Scientist: How does the starting design, a 76-residue minibinder, sit on this VOC domain-containing protein from Chloroflexota?

Target: MPVLGISYVAVWSKNLAANRHVFANVLELPISYEDENIVVFETDGAQLVLQRATGADEHLDGTIQFGFHVTELEEVTRALIEAGQTIELDREELGMKQRVTVLRLSSGQSVEFIGE

Starting binder: MSVDEKKEEVKEALKEGEALSGFKKLKKFPNWKFHLVQFVKDFIEELDFSDETKKELKSEENMKEIVNDIKKEIKK

Colleague: Its third helix lies across the target's strands, with binder F34 against target Y8, V40, Q47 and V49. The second helix reaches target E92 and L94, and the fifth lies by target Y33 to E36. Every structure here, and every gain, loss or tie, is a computed estimate rather than a measurement.

Scientist: The first round is K41N, in the third helix, where the lysine hydrogen-bonds to target S32, backbone included. What happens?

Colleague: No change is predicted, so the starting design remains the reference. The shorter asparagine holds no steady contact, suggesting those bonds are dispensable.

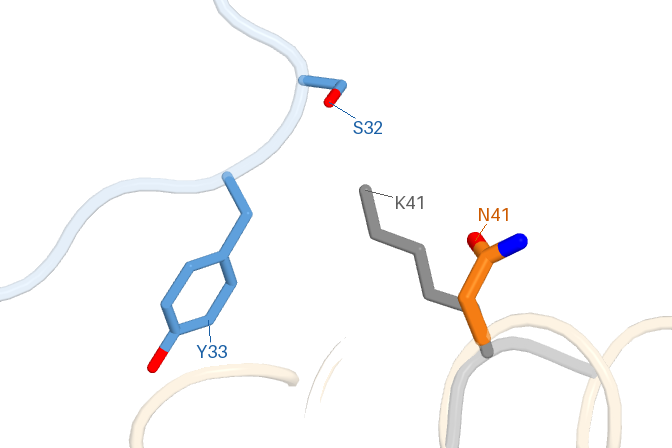
Binder K41N near target S32 and Y33, with the old side chain gray, the new one orange and target residues blue. These views use one predicted model apiece and draw its polar contacts as dashes; a bond that most other predictions lack is treated as absent in the text.

Scientist: And V37A, in the same helix? The valine rests on target Y33.

Colleague: It comes out level. Alanine still touches the ring, and binder V67 joins it, so a small side chain seems sufficient.

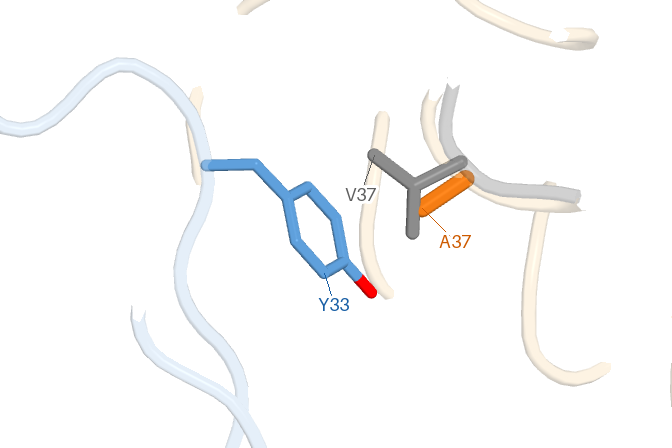
Binder V37A beside target Y33.

Scientist: What about F29I? That loop phenylalanine lies against target E88, L89 and V102.

Colleague: The prediction holds steady. Isoleucine meets target E112 instead, so the ring's particular contacts appear optional.

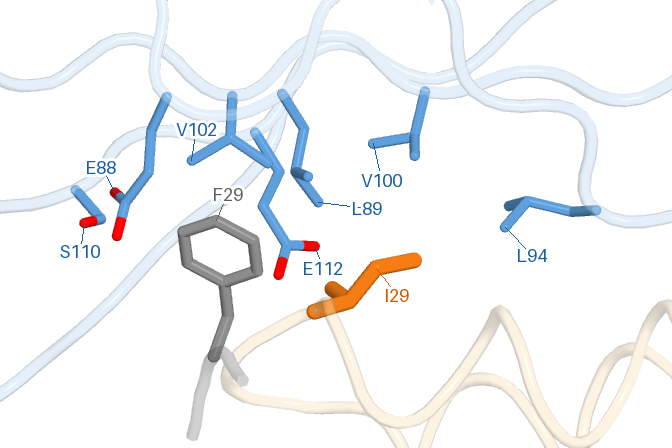
Binder F29I with target E88, L89, V102 and E112.

Scientist: Third-helix H35 touches target Y8 and I114 and hydrogen-bonds to target E112. How does H35K fare?

Colleague: Neither a gain nor a loss is predicted. Lysine forms a salt bridge with E112 but gives up the histidine's packing, perhaps an even trade.

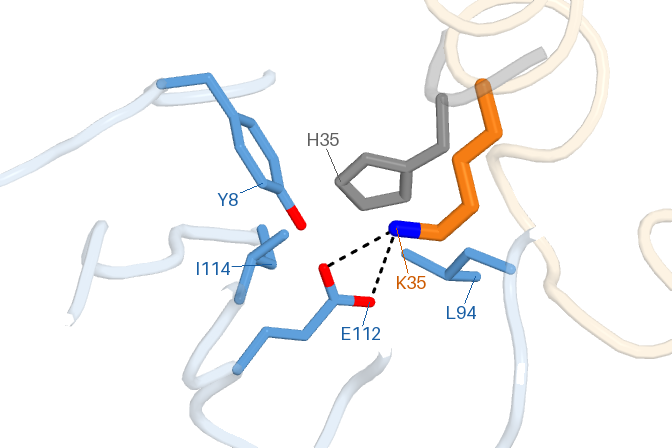
Binder H35K among target Y8, L94, E112 and I114.

Scientist: Then N31K? This third-helix asparagine hydrogen-bonds to target Y8, W12 and Q51.

Colleague: It ties with the reference. Lysine keeps a bond to Q51 and lies along target Y8, Q65 and E112, which may compensate for the missing bonds.

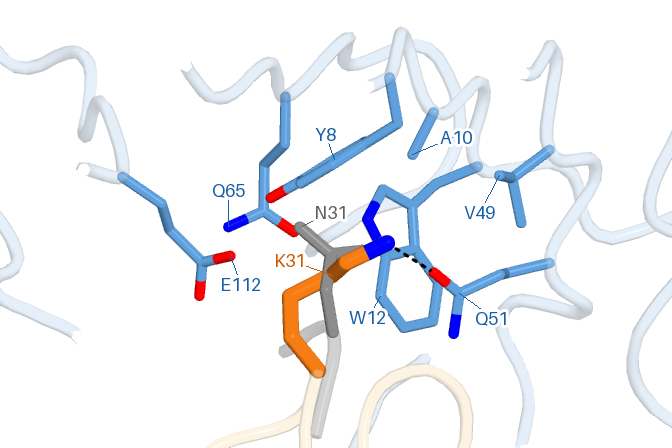
Binder N31K with target Y8, W12, Q51, Q65 and E112.

Scientist: K25E reverses a charge in the second helix, where lysine touches target L89 and forms a salt bridge with target E92. Does that matter?

Colleague: The estimate is essentially unchanged. Glutamate still touches E92, without the bridge, so that pairing probably contributes little.

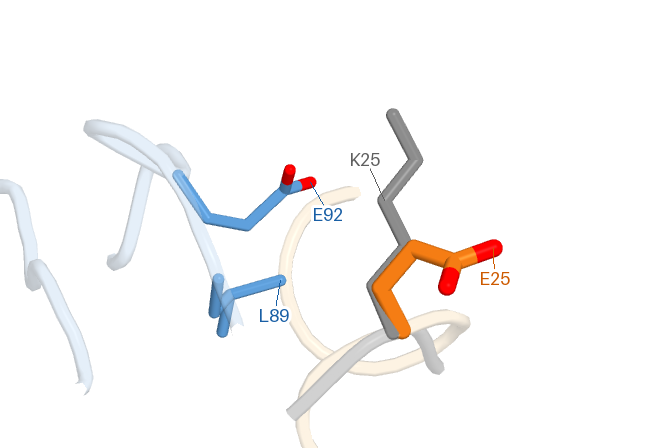
Binder K25E near target L89 and E92.

Scientist: What of K33Y, replacing the third-helix lysine paired with target D57?

Colleague: That is predicted to be neutral. The tyrosine lies against target D35 and I38 and hydrogen-bonds to D35, apparently exchanging one modest interaction for another.

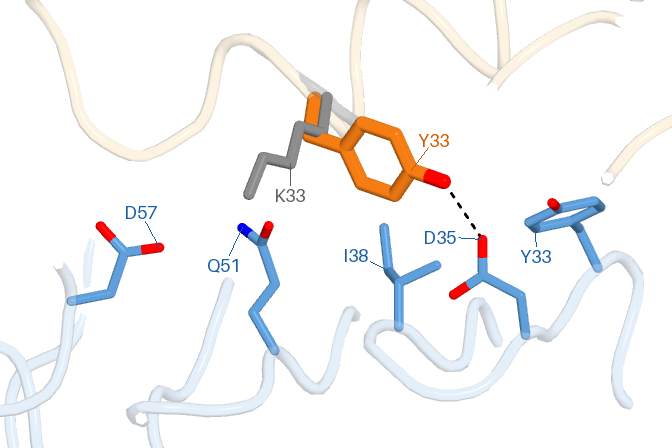
Binder K33Y with target D35, I38 and D57.

Scientist: In the fifth helix, E60 sits near the like charge of target E34. What does E60P do?

Colleague: It makes no appreciable difference. Proline removes the charge but finds no lasting contact. Either the repulsion is mild, or proline's awkwardness in helices offsets the relief.

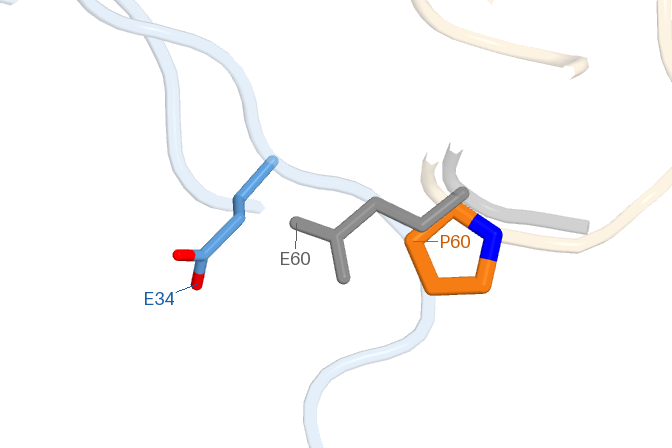
Binder E60P near target E34.

Scientist: And E46D, shortening a third-helix glutamate that leans on target M96?

Colleague: The two designs are about equal. Aspartate still reaches M96, so the extra length seems unnecessary.

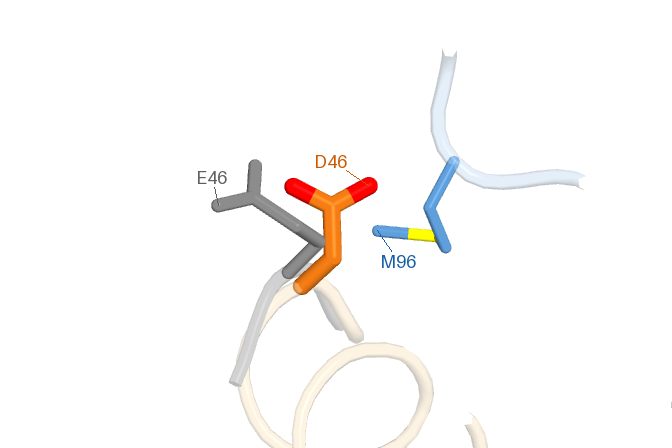
Binder E46D beside target M96.

Scientist: Second-helix S21 only grazes target E92. How about S21I?

Colleague: The prediction stays flat. Isoleucine has no stable partner on the target, so its added bulk probably goes unused.

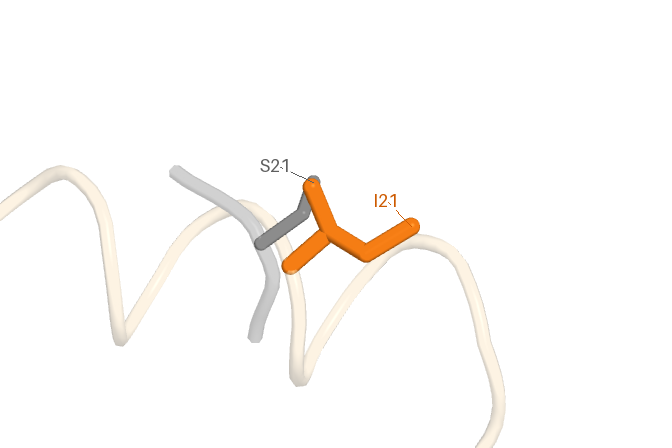
Binder S21I, with the old binder laid onto the new pose and no target residue close enough to draw.

Scientist: Nearby, A19 brushes target L94 and G95. What comes of A19M?

Colleague: No gain or loss emerges. Despite its reach, methionine does not settle on the target, and binder F23 and K25 lose contacts with target L94 and E92 at no evident cost.

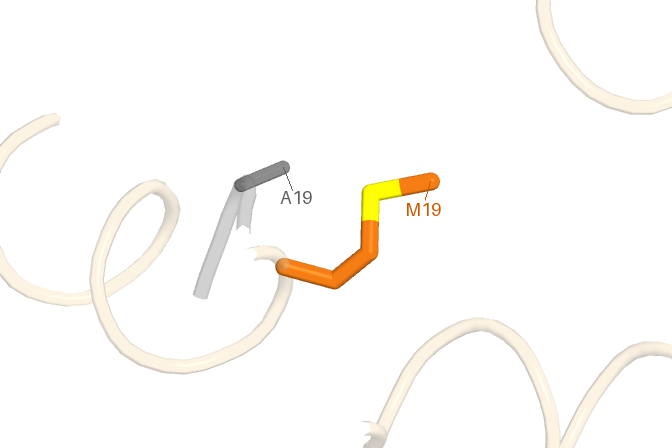
Binder A19M, with the old binder superposed on the new pose and no target residue near enough to show.

Scientist: What about E60V, again replacing the glutamate near target E34?

Colleague: That brings a predicted gain and becomes the reference. Valine packs against target S32. Since proline also removes the charge yet only ties, the benefit may come from combining that relief with a nonpolar contact and an ordinary backbone. Binder V67 also meets target Y33, but it does so in many neutral rounds too.

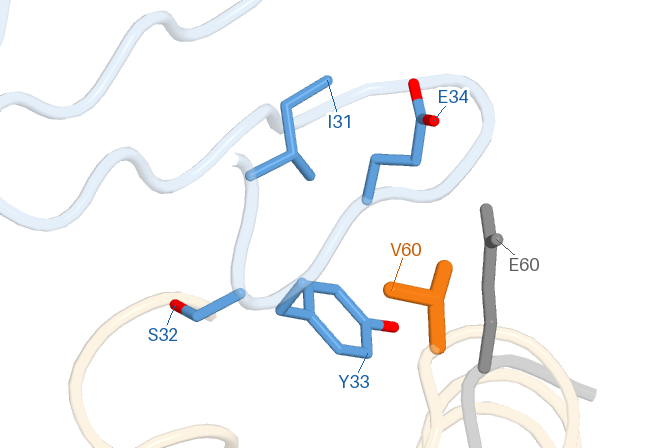
Binder E60V with target I31, S32, Y33 and E34.

Scientist: With V60 in place, how does E46Q do? The glutamate still rests on target M96.

Colleague: It matches the new reference. Glutamine keeps that contact, suggesting the charge matters little.

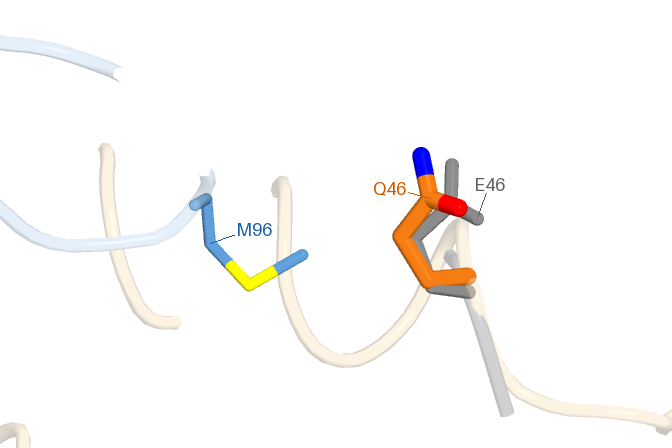
Binder E46Q beside target M96.

Scientist: And F34A? In the reference, this third-helix ring fits among target Y8, I38, V40, Q47 and V49.

Colleague: The result is a predicted loss, so F34 stays. Of those partners, alanine reaches only V49. It probably leaves a largely hydrophobic patch uncovered, which new contacts elsewhere fail to make up for.

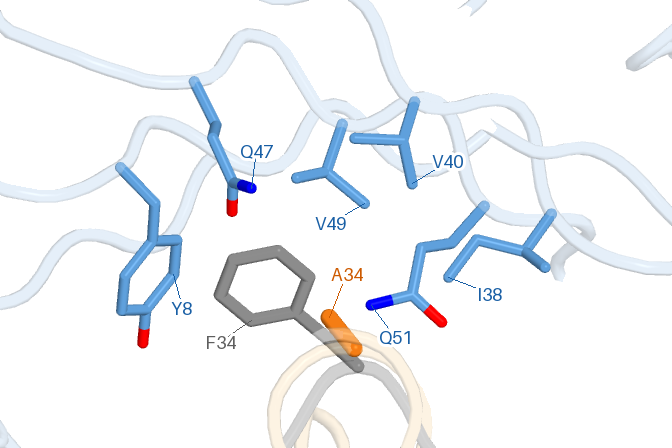
Binder F34A among target Y8, I38, V40, Q47 and V49.

Scientist: Back at K41, which still hydrogen-bonds to target S32, what does K41F give?

Colleague: A draw with the reference. Phenylalanine trades the bond for packing on target Y33. With asparagine also tolerated earlier, this position looks permissive.

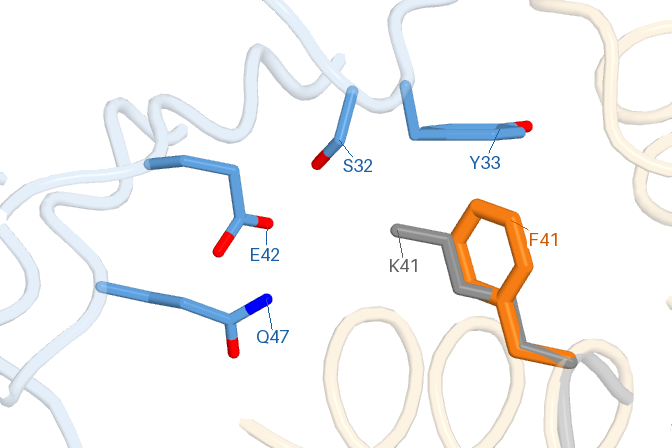
Binder K41F near target S32 and Y33.

Scientist: How about F29H, in the loop, where the ring now touches target E88 and L89?

Colleague: No shift is predicted. Histidine lies against target L89 and V102. As with isoleucine, a different side chain seems to serve equally well.

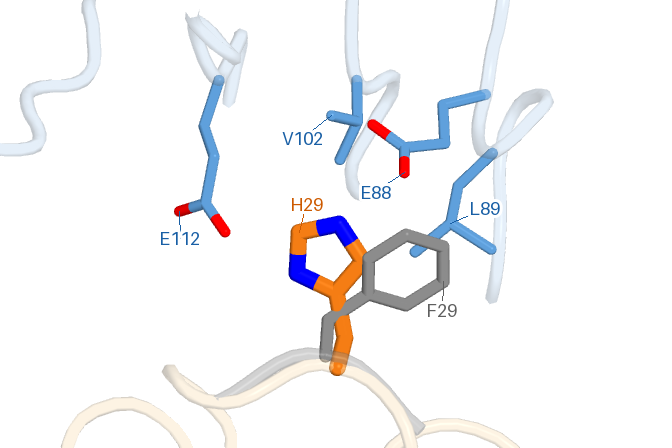
Binder F29H with target E88, L89 and V102.

Scientist: Second-helix G22 makes only glancing contact with target E92 and E93. What does G22N do?

Colleague: It earns a predicted gain and is carried forward. Asparagine packs on E93, while binder L26 picks up target E92 and binder V60 reaches target I31. A side chain may fill space that glycine leaves empty, and replacing flexible glycine may also steady the helix.

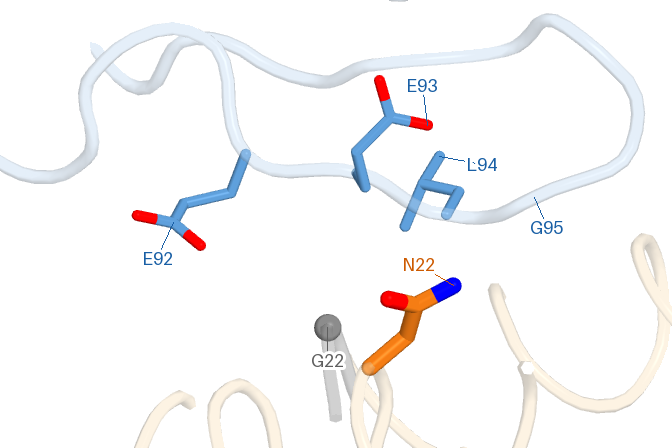
Binder G22N beside target E92, E93, L94 and G95.

Scientist: Which design is best overall?

Colleague: The one carrying G22N/E60V, with a large predicted gain over the start and a confidently modelled interface.

Final binder: MSVDEKKEEVKEALKEGEALSNFKKLKKFPNWKFHLVQFVKDFIEELDFSDETKKELKSVENMKEIVNDIKKEIKK

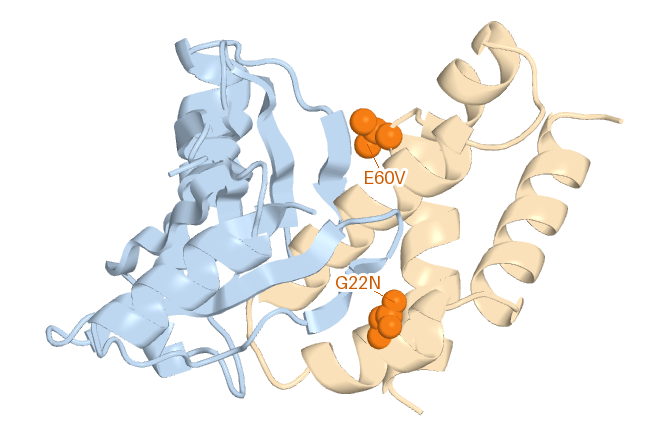
The whole final complex, with the target pale blue, the binder pale orange and the side chains changed by G22N/E60V as orange spheres.

Scientist: So what does this target want from a binder?

Colleague: The predictions favor a large hydrophobic side chain at binder 34, covering target Y8, I38, V40, Q47 and V49. On either side, they favor valine at binder 60, against target I31 to Y33, and asparagine at binder 22, against target E93.

In the final model, binder N31 hydrogen-bonds to target Y8, Q51 and E112, and binder H35 also bonds to E112, though lysine is tolerated at either position. Binder F23, F39 and F43 cover the stretch from target L94 to M96, and binder M63 and V67 rest on target Y33, but no mutation tests their importance. Binder positions 25, 29, 33, 37, 41 and 46 accept the replacements tried.

The main thing to avoid is shrinking binder F34 to alanine. Glutamate or proline at binder 60 and glycine at binder 22 are less favored than the final residues, and extra hydrophobic bulk at binder 19 or 21 brings no predicted benefit.